Engineer: The target is a GIY-YIG domain-containing protein from Bacteria candidate phyla, with this sequence: MWYVYILLCRGNSYYIGITNDLERRFKDHQEGKGGAYTKSHKPIRLVYSEPHPDRSSALKREIQLKKLSRIKKEKLVAEIKITL

The starting nanobody, numbered sequentially along its chain, is: QVQLVESGGGLVQPGGSLRLSCAASGFSSSGFSGRAMGWFRQAPGQGLEAVAAISGSGGSTYYADSVKGRFTISRDNSKNTLYLQMNSLRAEDTAVYYCAASLDQSDPSYDVFAYWGQGTLVTVSS

The two are predicted to dock like this:
Amino acid sequence: MWYVYILLCRGNSYYIGITNDLERRFKDHQEGKGGAYTKSHKPIRLVYSEPHPDRSSALKREIQLKKLSRIKKEKLVAEIKITL
Amino acid sequence: QVQLVESGGGLVQPGGSLRLSCAASGFSSSGFSGRAMGWFRQAPGQGLEAVAAISGSGGSTYYADSVKGRFTISRDNSKNTLYLQMNSLRAEDTAVYYCAASLDQSDPSYDVFAYWGQGTLVTVSS
């Protein structure tokens, strides 16, 4: 199982990525081990994820999400956000 | 390794009922009871939709407007199991249903789901 995810980072930016282990990947980002972008734009929290059967499906979706405007990304995040 | 395994899907006529179960295992921190759980669904050609969610303790719930009054989410923390009772099923309820669990994050007010099951198919058709 692969996942497409969005992080909210400092400066109100979104980071979009894919992984097969979301909890480990999120911890890597928090510890500055997630790559150059999140090392310099510290992540605040995970705001979105979705499952995919394989890496190819996740990668195609990542490309689609990266093309969305900020407003459309916010709408996507809001549609699955749950407050308990 | 965290595993979520859905069961209870199948073919049912409109107006019928199904009960979905999700067996959870492999949480290393906070355990099953420390995590919010939810049901999501995806119909063919549609996006992912949140159906219902429940807090770790079971004290708070969420339902999509389309399922309020027909679906009931519950959990049994002693069995590490999440349930969805689906009554008065309609054709538009046809979808793959996913069990999901929240991350163990430092901000408990924030319910984003990061662990997902493989899904179970529910088909509502005569």

Analyst: All the structures and effects on binding here are computed, so they are presumably sensible estimates, but none is a measurement.

Engineer: What does Ala53Ile, in the binder's CDR2, do?

Analyst: Predicted binding is essentially unchanged, so the starting design remains the parent. Ala53 lies against the target's Ile82 and Leu84, while isoleucine keeps only Leu84. The binder's Ala50 and Tyr62 also lose Ile82, but its Asp111 gains a backbone hydrogen bond to that residue and its Trp116 reaches target Glu50. These gains and losses may cancel.

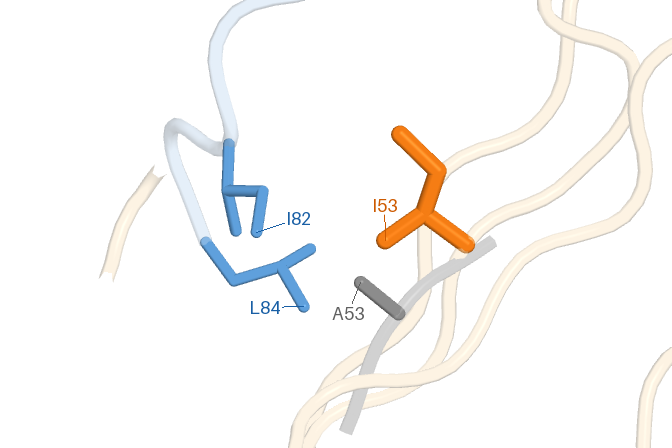
Ala53Ile, with the old side chain in gray, the new one in orange, and target residues Ile82 and Leu84 in blue. Dashes in these pictures mark polar contacts in a single prediction; the text goes by what most predictions agree on, which may be fewer bonds.

Engineer: And Phe32Tyr, in CDR1?

Analyst: It is predicted to be tolerated, without benefit, and is not kept. Neither ring makes a lasting contact with the target. Elsewhere, the backbone of binder Ala114 gains a hydrogen bond to target Ser49, while binder Tyr115 loses one to target Glu23.

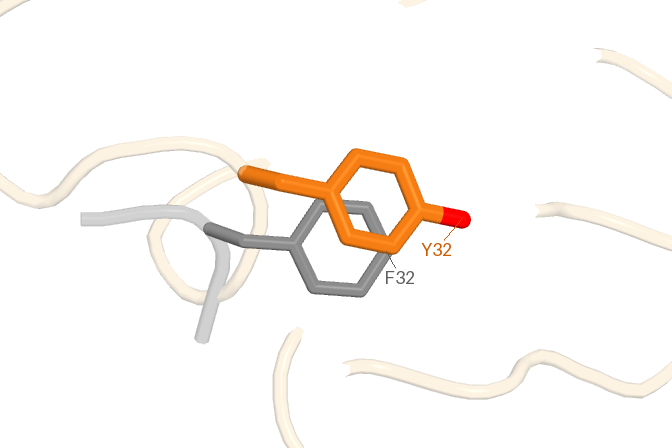
Phe32Tyr, with no target residue near enough to draw.

Engineer: What about Ser30Asp, in the same loop?

Analyst: This mutation is predicted to improve binding, and the variant becomes the parent. Neither serine nor aspartate steadily touches the target, and the new contacts appear in CDR3. There, Asp107 forms a salt bridge with target Arg45, Tyr110 meets target Lys81, and Asp111 makes a backbone hydrogen bond with target Ile82. The added charge may influence how CDR3 settles, but the contacts do not show how.

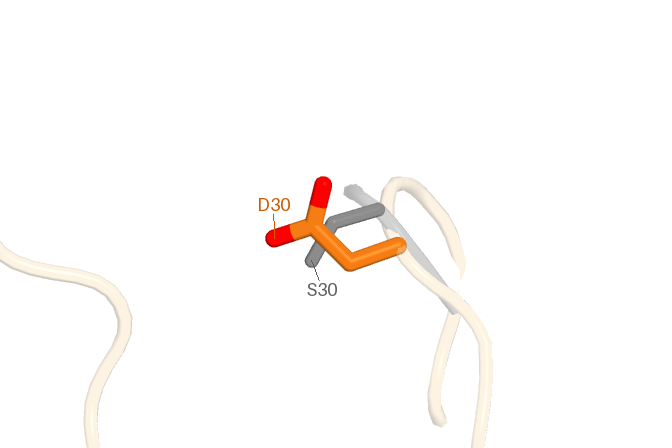
Ser30Asp, with no target residue within drawing range.

Engineer: How does Val112Ile, in CDR3, fare?

Analyst: The calculation disfavors it, so valine stays. Both side chains rest against Leu46 and Val47 on a target strand, and the contacts alone do not explain the difference. One possibility is that valine already fills the space, leaving little room for another carbon.

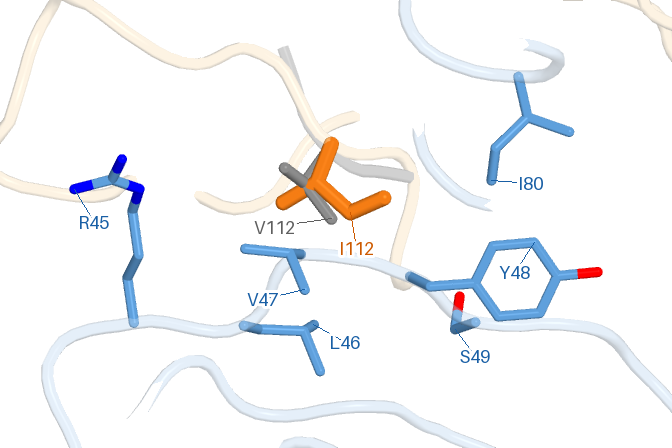
Val112Ile beside target residues Arg45 through Ser49, and Ile80.

Engineer: What happens with Ala114Tyr, further along CDR3?

Analyst: Predicted binding is reduced, and the parent keeps alanine. Ala114 touches Leu22 on a target helix. Tyrosine reaches Leu22, Glu23 and Leu46, and hydrogen bonds to the helix backbone. However, binder Leu103 loses its contacts with target Phe26 and Leu46. The salt bridges shift too: binder Asp107 loses target Arg45, while binder Asp111 pairs with Arg45 and Lys81. The ring may gain its contacts by displacing a useful hydrophobic neighbor.

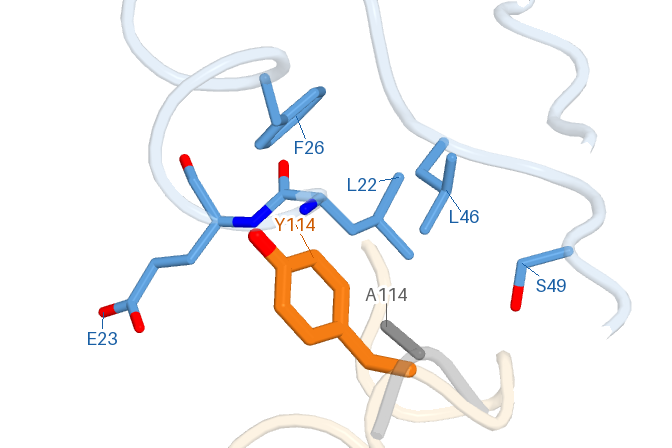
Ala114Tyr with target residues Leu22, Glu23, Phe26, Leu46 and Ser49.

Engineer: What does Leu103Trp, also in CDR3, give?

Analyst: It is predicted to be advantageous and joins Ser30Asp in the parent. Leucine contacts the target's Phe26 and Leu46. Tryptophan keeps both and extends to Leu22 and Glu23, so its broad, flat ring probably covers this largely hydrophobic patch more fully. That appears to outweigh the loss of binder Tyr110's contact with target Lys81 and of the backbone hydrogen bond between binder Asp111 and target Ile82.

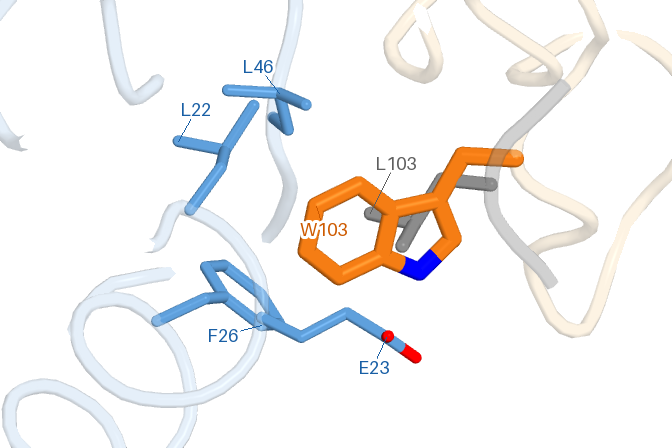
Leu103Trp with the target's Leu22, Glu23, Phe26 and Leu46.

Engineer: How about Ala36Glu, in CDR1?

Analyst: It is predicted to be severely damaging and is dropped. Ala36 only grazes target Leu84. With glutamate, the binder cannot be placed reliably on the target, so there are no new contacts to interpret. A longer, charged side chain may be hard to accommodate beside the hydrophobic Leu84, but that is conjecture.

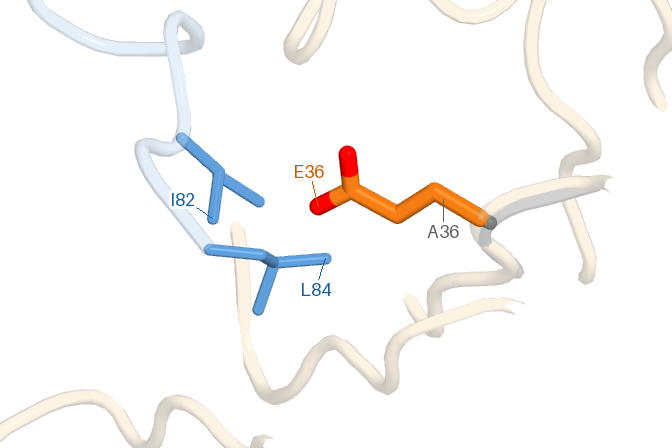
The Ala36Glu variant laid onto the parent's pose, with target residues Ile82 and Leu84.

Engineer: What is the effect of Asp111Tyr, in CDR3?

Analyst: Predicted binding improves, and the mutation is carried forward. In the parent, Asp111 has no stable partner on the target. Tyrosine lies against target Leu84, and the backbone hydrogen bond to target Ile82 returns. Binder Tyr110 trades target Arg45 for Lys81, while binder Ala50 and Ala53 lose Ile82. An aromatic ring plausibly suits the target's hydrophobic tail better than a carboxylate does, and may hold the two backbones in register.

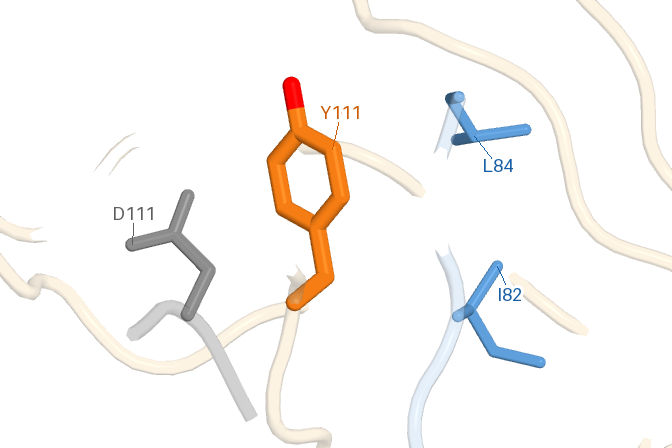
Asp111Tyr alongside target residues Ile82 and Leu84.

Engineer: And Tyr111Leu, at that same position?

Analyst: That is predicted to impair binding, so tyrosine remains. Leucine touches the target's Ile82 and Leu84, but the backbone hydrogen bond disappears. The binder's neighboring contacts revert as well: Tyr110 goes from Lys81 back to Arg45, and Ala50 and Ala53 regain Ile82. Hydrophobicity alone seems insufficient here, and the shape of tyrosine may be what supports the backbone pairing in this parent.

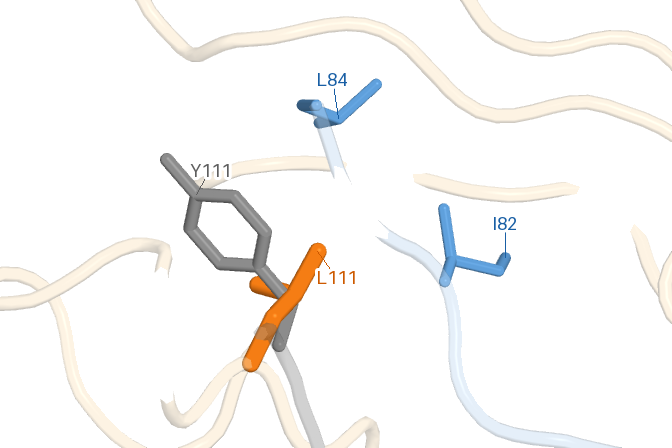
Tyr111Leu with the target's Ile82 and Leu84.

Engineer: Next door in CDR3, what does Tyr110Arg do?

Analyst: It is disfavored by the calculation and is not adopted. Either residue contacts target Lys81, and the only other change is that binder Ala53 picks up target Ile82, so the contacts say little. Arginine does bring a positive charge close to the target's Lys81 and Arg45, which makes repulsion a reasonable guess.

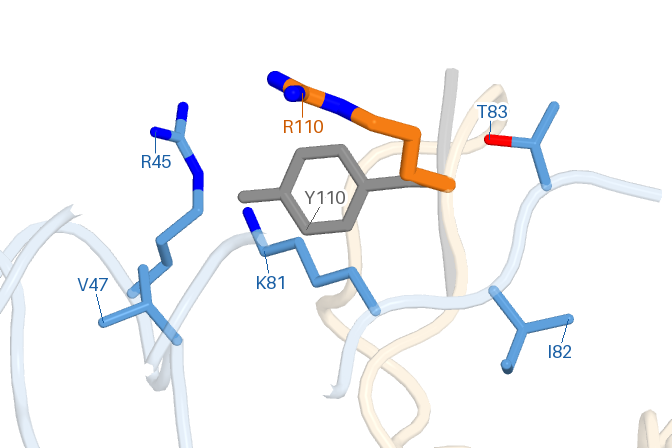
Tyr110Arg among target residues Arg45, Val47, Lys81, Ile82 and Thr83.

Engineer: What about Ser106Arg, in the same loop?

Analyst: Predicted binding stays about level, and the parent is retained. Neither side chain has a persistent contact with the target, and nothing shifts elsewhere. The position probably faces solvent, where extra size and charge matter little.

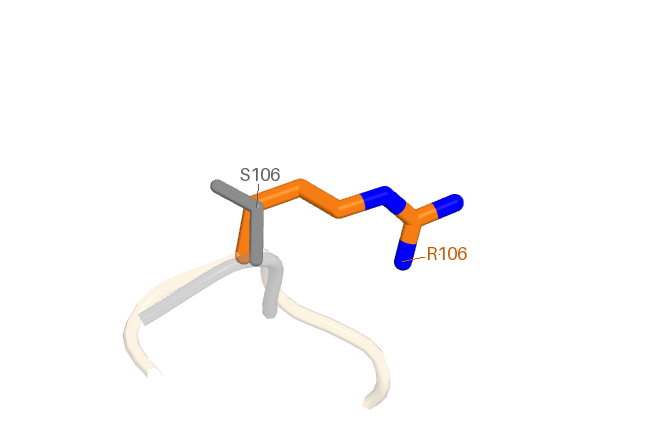
Ser106Arg, with no target residue close enough to appear.

Engineer: How does Ala53Met, in CDR2, turn out?

Analyst: The mutation is predicted to be damaging, so alanine stays. In this parent Ala53 touches only target Leu84, whereas methionine also reaches Ile80 and Ile82. Binder Tyr110 and Val112 gain target Arg45 and Tyr48, respectively. But target Ile82 loses both its backbone hydrogen bond with Tyr111 and its contact with Phe113. Since isoleucine is tolerated in the starting design, bulk alone may not be the problem. The longer methionine may compete with CDR3 for the target's tail.

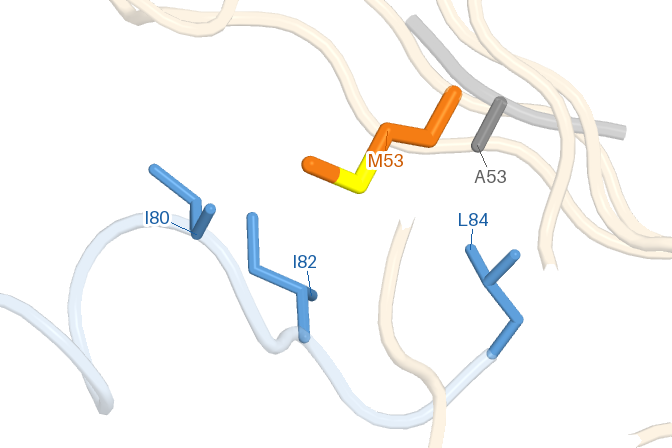
Ala53Met with target residues Ile80, Ile82 and Leu84.

Engineer: And Ala114Asn, in CDR3?

Analyst: Predicted binding is sharply reduced, and the variant is set aside. Alanine here brushes the target's Leu22, Leu46 and Ser49. Asparagine presses against Leu46, and binder Ala53 gains target Ile82, which hardly explains so large a drop. The amide may be buried without hydrogen bond partners. Taken with the tyrosine result, this suggests a tight site suited to a small, nonpolar residue.

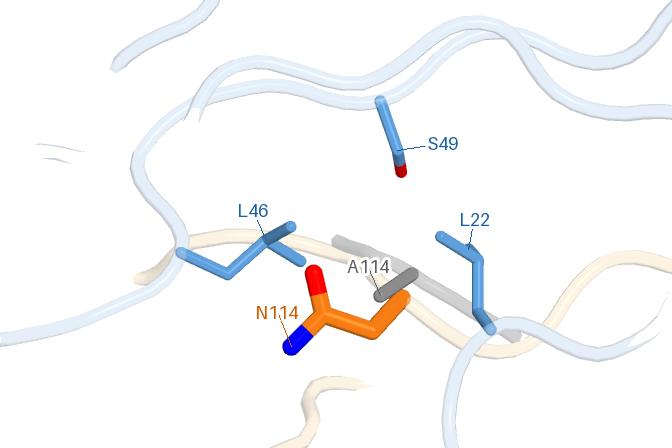
Ala114Asn near the target's Leu22, Leu46 and Ser49.

Engineer: What comes of Gln105Arg, also in CDR3?

Analyst: The calculation is about neutral on it, so glutamine remains. Gln105 hydrogen bonds to the backbone of target Leu46, while arginine finds no steady partner. That bond apparently contributes little, perhaps because water can replace it.

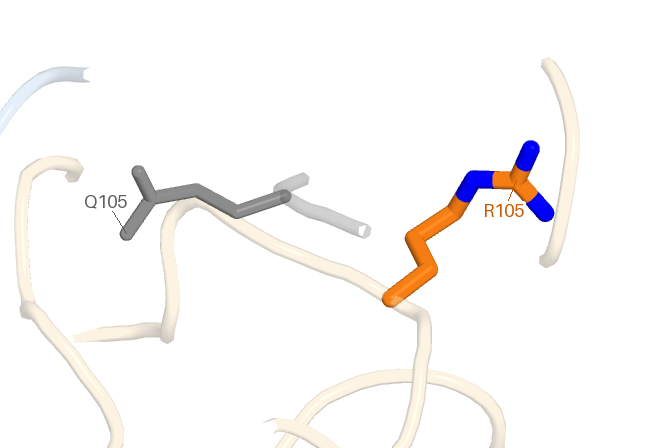
Gln105Arg, with the parent binder laid onto the variant's pose and no target residue near enough to draw.

Engineer: What if the mutation is Gln105Val?

Analyst: It is predicted to be tolerated but brings no gain, and the parent stands. Valine also gives up the hydrogen bond to target Leu46 without making a lasting contact of its own. With a long, charged residue and a short, nonpolar one faring alike, this side chain seems to matter little.

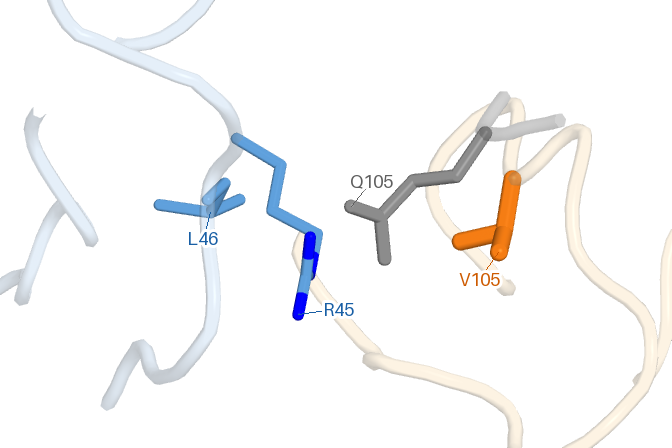
Gln105Val with target residues Arg45 and Leu46.

Engineer: How about Tyr62His, in CDR2?

Analyst: Predicted binding is much the same, and the mutation is not kept. Histidine sits against target Ile82 just as tyrosine does, and binder Ala53 gains a contact with that residue. The smaller ring appears to be an adequate substitute.

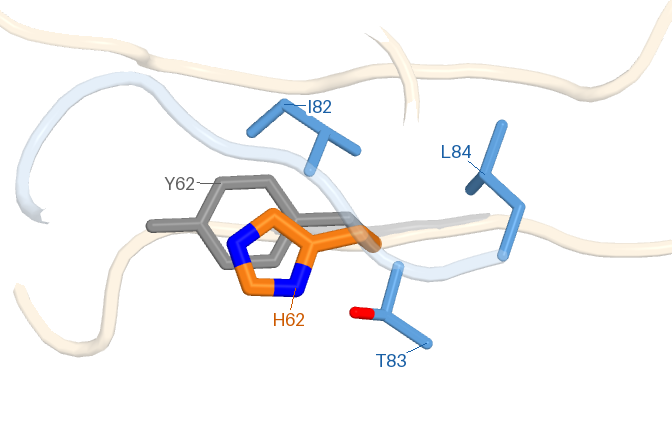
Tyr62His beside the target's Ile82, Thr83 and Leu84.

Engineer: Which design is best overall?

Analyst: It is the variant carrying Ser30Asp, Leu103Trp and Asp111Tyr. Its predicted binding is far better than that of the starting design, and its interface is modelled with confidence. The sequence is: QVQLVESGGGLVQPGGSLRLSCAASGFSSDGFSGRAMGWFRQAPGQGLEAVAAISGSGGSTYYADSVKGRFTISRDNSKNTLYLQMNSLRAEDTAVYYCAASWDQSDPSYYVFAYWGQGTLVTVSS

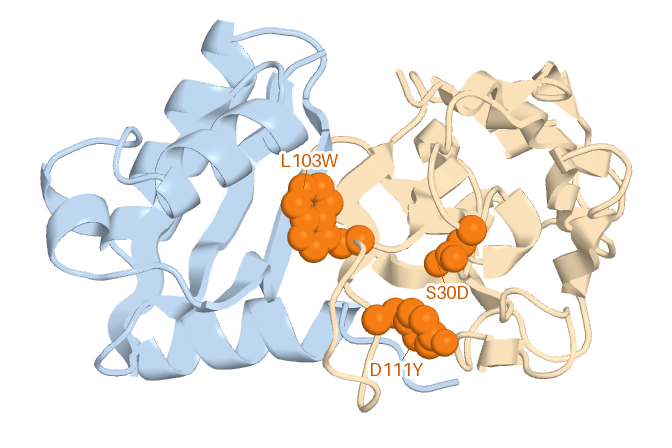
The whole final complex, with the target in pale blue, the binder in pale orange, and the side chains from Ser30Asp, Leu103Trp and Asp111Tyr as orange spheres.

Engineer: So what does this target want from a binder?

Analyst: The predictions favor a CDR3 that fits closely over the target's hydrophobic surfaces. A large aromatic at binder position 103 covers the patch around target Leu22, Phe26 and Leu46. Tyrosine at 111 lies on target Leu84 and pairs its backbone with Ile82. Valine suits 112, against target Leu46 and Val47, while tyrosine is preferred at 110 and alanine at 114. Aspartate at 30 is also favored, apparently indirectly.

Other modelled contacts are untested by mutation. Binder Phe113 touches target Ile82 and hydrogen bonds to Ser49 through its backbone. In the framework, Trp116 meets target Tyr3 and Ser49 through Pro51, and Phe40 meets target Ile80.

The predictions tolerate the substitutions at binder positions 32, 62, 105 and 106, without benefit. They argue against methionine at 53, arginine at 110, leucine at 111, isoleucine at 112 and tyrosine at 114, and most strongly against glutamate at 36 and asparagine at 114. Added bulk seems favored where it covers open hydrophobic surface, and disfavored where it crowds CDR3 or pushes a polar group into a snug, nonpolar site.